# Side-chain replacements in a minibinder against a STAS domain

How can a small protein cover a patch of nonpolar side chains while also satisfying the polar and charged groups among them? That is the problem posed by a largely helical site on a STAS domain-containing protein from Rhodobacterales, where leucines and alanines lie beside glutamine, serine and arginine.

Target sequence: MSDSYRLPARLDLPAAEPLAQALRGRLGANMTLDGSDVTHLGALCLQVLLSAARTVRHAGHDFALVNASDRLTEQLASLGFTPDRLSGGAE

Starting binder, 91 residues: MKLKLTKKNIEELKEFLIDAIGEKDAKKVLKKIKKKPKTIKEIKEAFKEVLKEQPKEPFEGVNGYEKKNRKDLIELFENLLKIFEKRQKAQ

Here is the predicted structure of the unmutated complex.
Amino acid sequence: MSDSYRLPARLDLPAAEPLAQALRGRLGANMTLDGSDVTHLGALCLQVLLSAARTVRHAGHDFALVNASDRLTEQLASLGFTPDRLSGGAE
Amino acid sequence: MKLKLTKKNIEELKEFLIDAIGEKDAKKVLKKIKKKPKTIKEIKEAFKEVLKEQPKEPFEGVNGYEKKNRKDLIELFENLLKIFEKRQKAQ
Repeated sequence: MSDSYRLPARLDLPAAEPLAQALRGRLGANMTLDGSDVTHLGALCLQVLLSAARTVRHAGHDFALVNASDRLTEQLASLGFTPDRLSGGAE
Repeated sequence: MKLKLTKKNIEELKEFLIDAIGEKDAKKVLKKIKKKPKTIKEIKEAFKEVLKEQPKEPFEGVNGYEKKNRKDLIELFENLLKIFEKRQKAQ
């Protein structure tokens, strides 16, 4: 809980750079993102999340998206992802 | 197979494009593909063509070298188009 980062509600084009900046400070540990507030996820922000997930996992840490709202889950599905697939939990 | 761009698919495509490349360039892509039915490959090429024209400097990503990662965006765009294809086959 104390290590999770709560994603802002609207992850559109202008949010991509601030999101990347916020996540850059967290790459040195397990990264858990709380998706409960998200109402909109755009493709560029999803690219930022994918880059963070790859970076954290390459450093030997876990990446997880938790508490994804129904809206977030639907938007991920339209782009070929689930919260589990984004988190790398293919098992 | 040529995709039939329904009203719903066009709205989803527009939202994706605005969030990925901004409203101005989204309109360029939509103009290239709305004239008549096109294959996924042709629609992807229209997107790639507009991406090449963007003179944006890369923003600093989560690992410090994230230019607009055209590969990730192109893959996400293709995922959306494949969902449109599945919907069309199910009709």

All structures and binding outcomes here come from computation, not measurement. Each mutant is built on the baseline, the best design so far, and compared with it. Residues belong to the binder unless marked as the target's.

## P58E and I83K

The mutant ranks better. Loop residue P58 has no steady contact, and glutamate only grazes target L44. In helix 4, lysine keeps the isoleucine's packing against target S78 and adds a hydrogen bond. A long chain with a polar tip plausibly suits this serine, although the pair's effects cannot be separated. Both replacements enter the baseline.

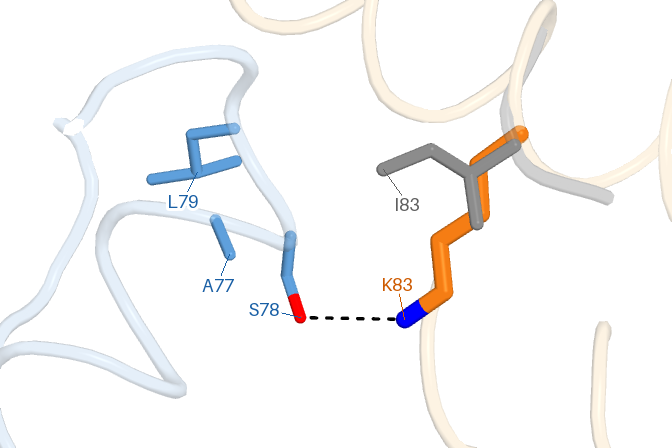
I83K beside target A77, S78 and L79, with the old side chain gray, the new one orange and target residues blue. Dashes in these pictures mark polar contacts in a single prediction; the text goes by what most predictions agree on, which may be fewer bonds.

## Q54L and E75Q

This pair is predicted to be strongly deleterious. Neither position 54, in the loop, nor 75, in helix 4, touches the target steadily before or after. V62 loses its packing on target S51, but the contacts do not explain so large a drop.

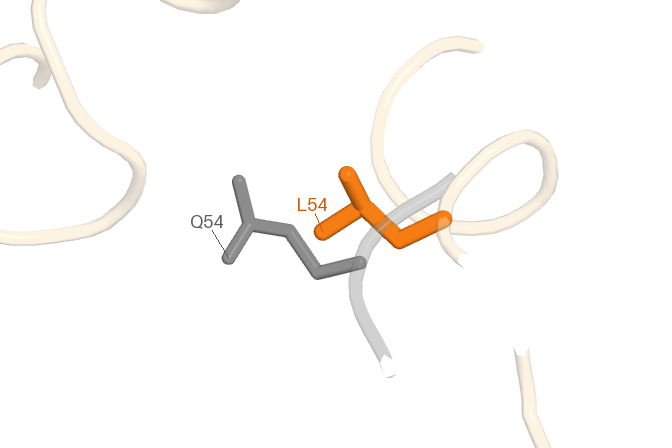
Q54L, with no target residue near enough to draw.

## G61T, N69I and L80T

The mutant is far inferior by the score. Loop position 61 keeps its backbone hydrogen bond to target R24, and position 80 still just brushes target S78. In helix 4, isoleucine packs against target Q47 but cannot reproduce the hydrogen bond from N69. That loss may matter, as may the removal of a flexible glycine.

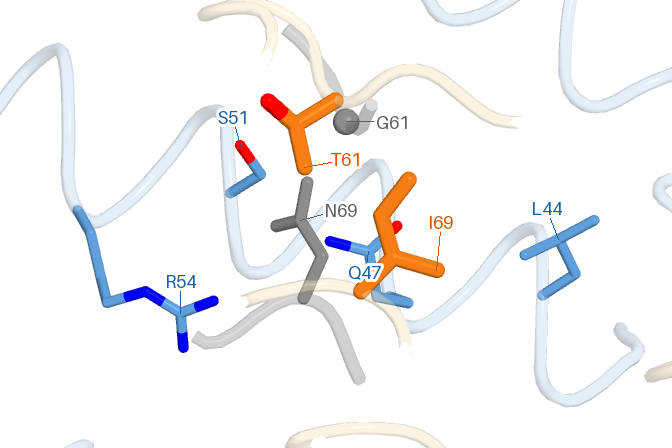
N69I and G61T with target L44, Q47, S51 and R54.

## N63L and L73F

Together these rank much worse. Leucine in the loop gives up the hydrogen bond from N63 to target T55. Phenylalanine in helix 4 meets the same target residues as L73, A43 and L44, but packing is lost between V62 and target L27 and between N69 and target Q47. The larger ring may be displacing its neighbors.

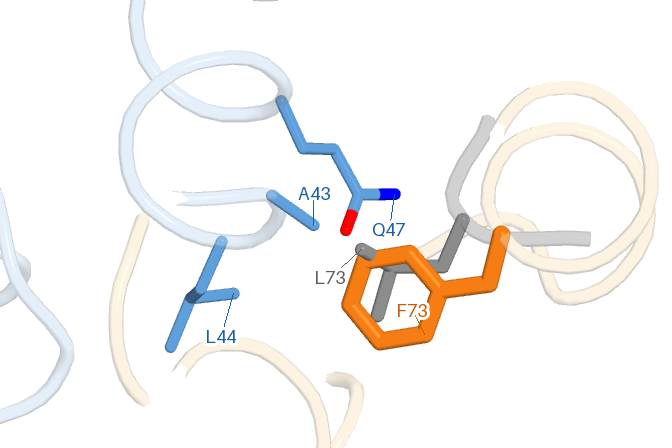
L73F against target A43, L44 and Q47.

## I18K, V62N and L73R

The prediction is strongly deleterious. Position 18, in helix 1, remains marginal to target L13. Loop residue V62 nestles among target A20, R24, L27, S51 and A52, whereas asparagine makes no steady contact, and G61 loses its bond to target R24. Arginine at 73 trades target A43 for a hydrogen bond to target Q47. Polar groups seem poor substitutes on these largely nonpolar surfaces.

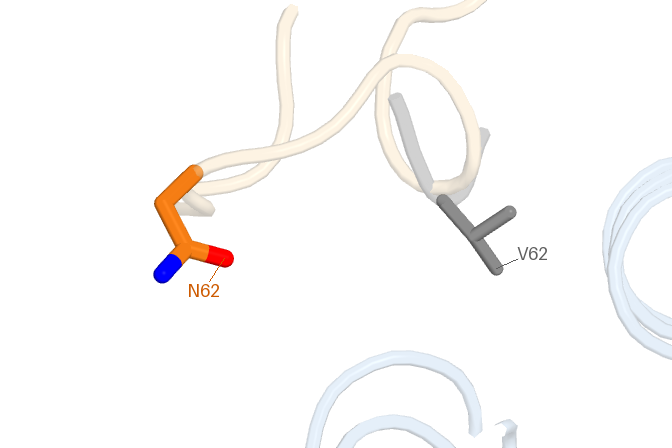
V62N, with the old binder laid onto the new pose and no target residue close enough to show.

## I18V and L73Y

This mutant ranks far worse. Valine loses a faint contact with target L13. Tyrosine still lies against target A43 and L44, but D72 loses its salt bridge to target R54, and N69 its packing on target Q47. As with phenylalanine, a ring at 73 may disturb the seating of helix 4.

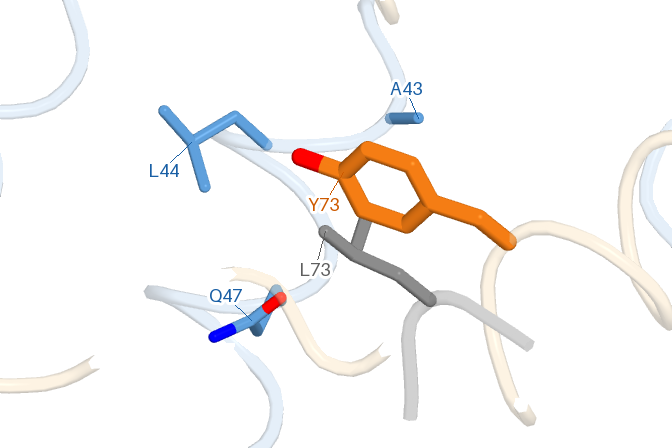
L73Y beside target A43, L44 and Q47.

## N69E, L80D and K83E

By the score, the combination is far inferior. No reliable complex is predicted, so new contacts cannot be read. The replacements add considerable negative charge to helix 4 and alter the hydrogen-bonding partners of target Q47 and S78; their separate effects are unknown.

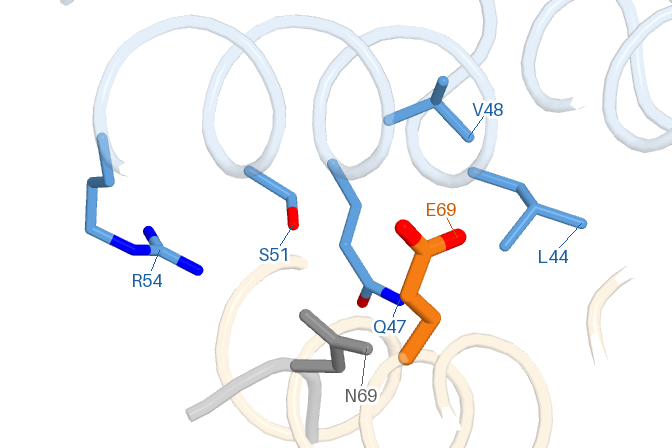
N69E with target L44, Q47, V48, S51 and R54.

## E15K and I21W

These helix 1 replacements rank worse. Lysine keeps the glutamate's packing on target H40 and adds hydrogen bonds to target Q75 and the target L41 backbone. Tryptophan, like isoleucine, scarcely reaches target L13, while L73 loses target L44. Extra hydrogen bonds evidently do not guarantee a better ranking.

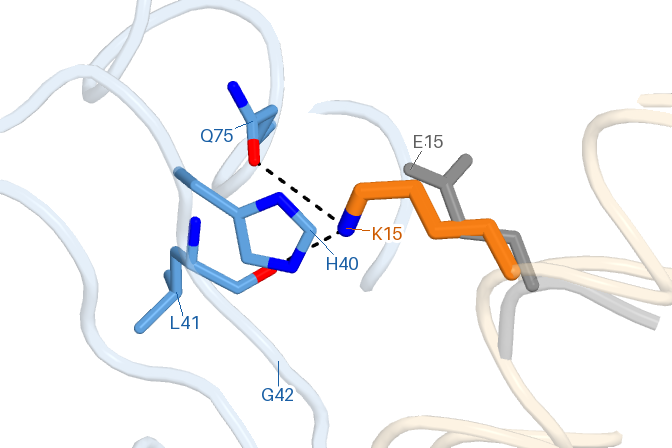
E15K near target H40, L41, G42 and Q75.

## D72H and L76V

A large deleterious effect is predicted. In helix 4, histidine bonds to the target A43 backbone but forfeits the aspartate's salt bridge to target R54. L76 packs against target L46, L50 and F81, whereas the shorter valine meets only target L79. Losing either the charge pair or the hydrophobic fit could be responsible.

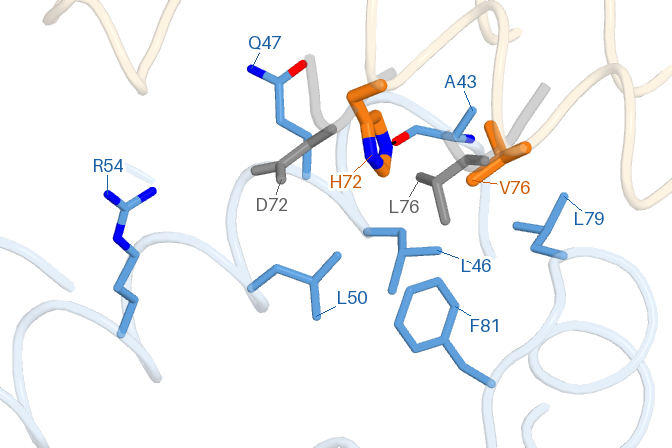
L76V and D72H with target A43, L46, Q47, L50, R54, L79 and F81.

## N9D, E45D and E58R

The mutant is superior by the score. Positions 9 and 45, in helices 1 and 3, have no steady target contact in either form. Where E58 only grazes target L44, arginine packs against both target L13 and L44, presumably through its long aliphatic stem. This is the likeliest source of the gain, though it is not isolated. All three replacements join the baseline.

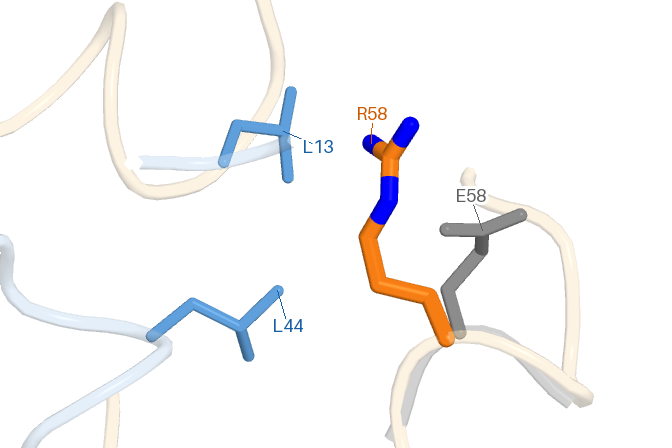
E58R beside target L13 and L44.

## D19K, N69T and L76K

This set ranks far worse. The model finds no dependable binding arrangement. In the baseline, D19 of helix 1 hydrogen-bonds to target H40, N69 to target Q47, and L76 occupies a hydrophobic patch. All are changed at once, and burying a lysine charge at 76 would probably be costly.

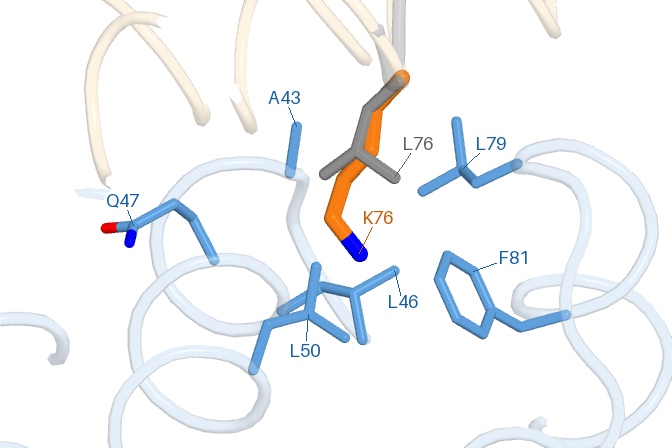
L76K, laid onto the baseline pose, with target A43, L46, Q47, L50, L79 and F81.

## D72N, L73N and L76F

The result is much inferior by the score. Neutral N72 cannot form the salt bridge to target R54, and N73 exchanges packing on target A43 and L44 for a hydrogen bond to target Q47. Phenylalanine touches target A43, L46, L79 and F81 but misses target L50. R58 also loses both target leucines, suggesting a wider shift.

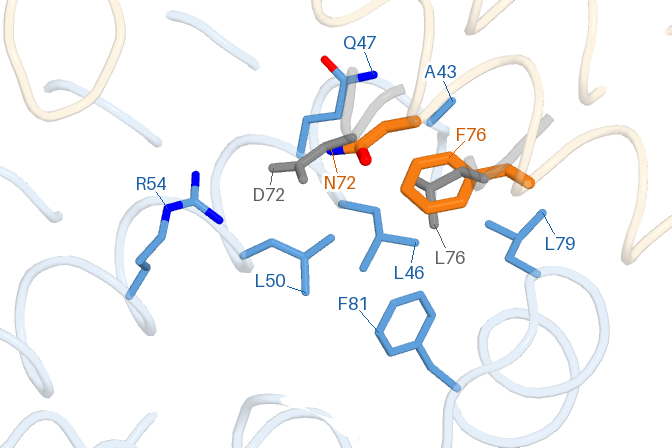
L76F and D72N with target A43, L46, Q47, L50, R54, L79 and F81.

## R58M, N63D and K68Q

The combination is predicted to be neutral. Methionine retains target L44 but not target L13. Aspartate keeps the hydrogen bond to target T55, adds another to target S51 and forms a salt bridge with target R54. Glutamine in helix 4 removes a positive charge from beside that arginine. Gains and losses may cancel, and the baseline stands.

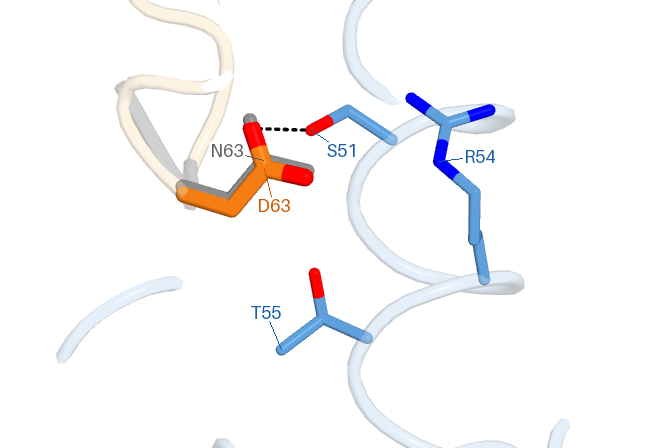
N63D with target S51, R54 and T55.

## V62M and N79M

These methionines rank far worse. M62 keeps the valine's packing partners and adds target V48. In helix 4, M79 touches target F81 but gives up the asparagine's hydrogen bond to the target L79 backbone, and K83 separates from target S78. The end of the helix may depend on that polar anchor.

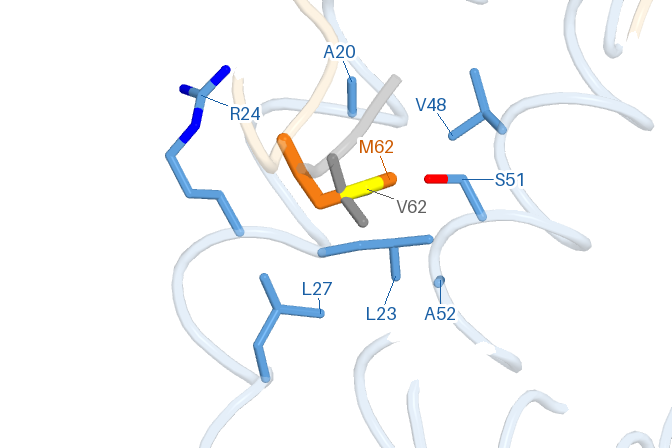
V62M among target A20, L23, R24, L27, V48, S51 and A52.

## V62W and K83L

The pair is predicted to be deleterious. Tryptophan also reaches target V48, but the backbone hydrogen bond from 62 to target S51 disappears, as does the bond from N63 to target T55. Leucine packs on target S78 without the lysine's hydrogen bond. Added nonpolar bulk apparently fails to repay these losses.

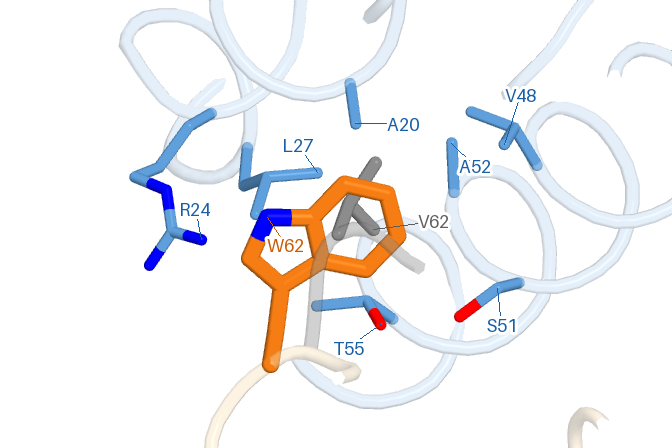
V62W, with the old binder laid onto the new pose, among target A20, R24, L27, V48, S51, A52 and T55.

## A20P, L76N and K83M

The mutant ranks much worse. Proline turns a light contact with target A43 into packing but may distort helix 1, where E15 and D19 lose interactions with target H40. Asparagine only skims the hydrophobic patch that L76 covers, and methionine keeps the packing on target S78 but not the hydrogen bond.

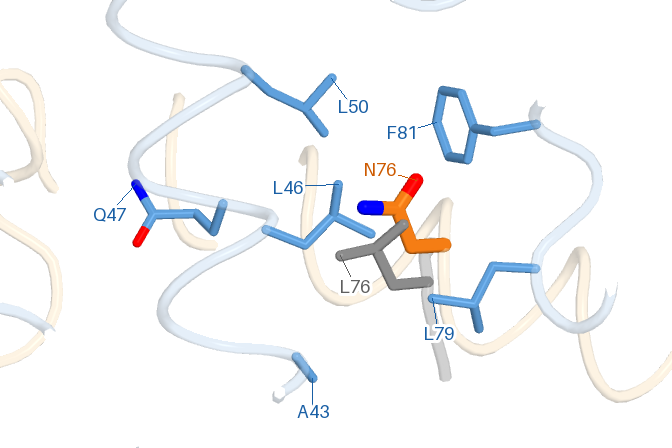
L76N facing target A43, L46, Q47, L50, L79 and F81.

## A20D and L76D

The two aspartates are predicted to be strongly deleterious. No trustworthy complex emerges. In the baseline, A20 lies near target L13, A43 and L44, and L76 against target L46, L50 and F81. Carboxylates in such surroundings would likely shed water without finding compensating partners.

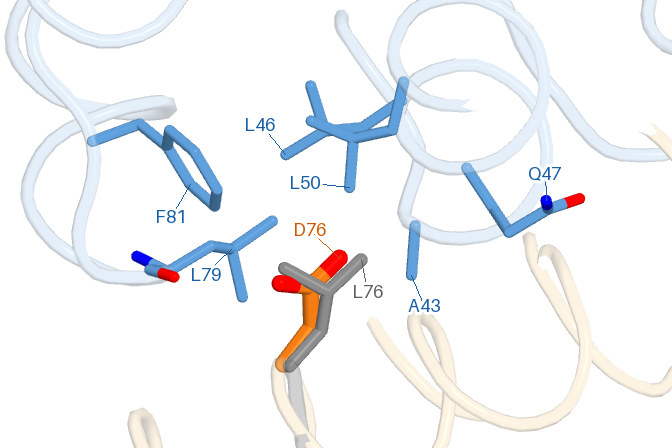
L76D, laid onto the baseline pose, with target A43, L46, Q47, L50, L79 and F81.

## The final design

The best design carries N9D, E45D, P58R (by way of glutamate) and I83K. It ranks far better than the start, and its interface is predicted with confidence.

Final sequence: MKLKLTKKDIEELKEFLIDAIGEKDAKKVLKKIKKKPKTIKEIKDAFKEVLKEQPKERFEGVNGYEKKNRKDLIELFENLLKKFEKRQKAQ

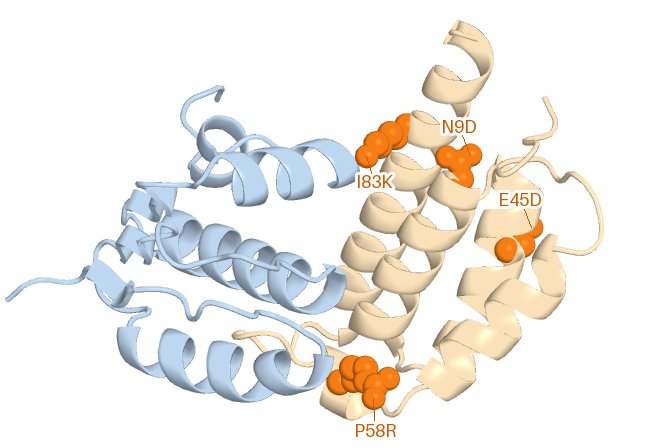
The final complex, with the target pale blue, the binder pale orange and side chains that differ from the start as orange spheres.

## What this target wants

The predictions favor a core of modest aliphatic side chains: V62 among target A20, L27 and A52, L73 on target A43 and L44, and L76 against target L46, L50 and F81. F16 and F59 add packing that no mutant tests directly.

Around this core they favor matched polar groups: E15 and D19 at target H40, asparagine or perhaps aspartate at 63 for target T55, N69 at target Q47, an acid at 72 for target R54, and N79 at the target L79 backbone. At the edges, long side chains appear useful, with R58 lying across target L13 and L44 and K83 bonding to target S78.

The predictions disfavor polar or bulkier groups at 62, 73 and 76, a shorter side chain at 76, proline or aspartate at 20, and trading established hydrogen bonds for nonpolar contact. Because every mutant combines replacements, these preferences for individual positions remain inferences.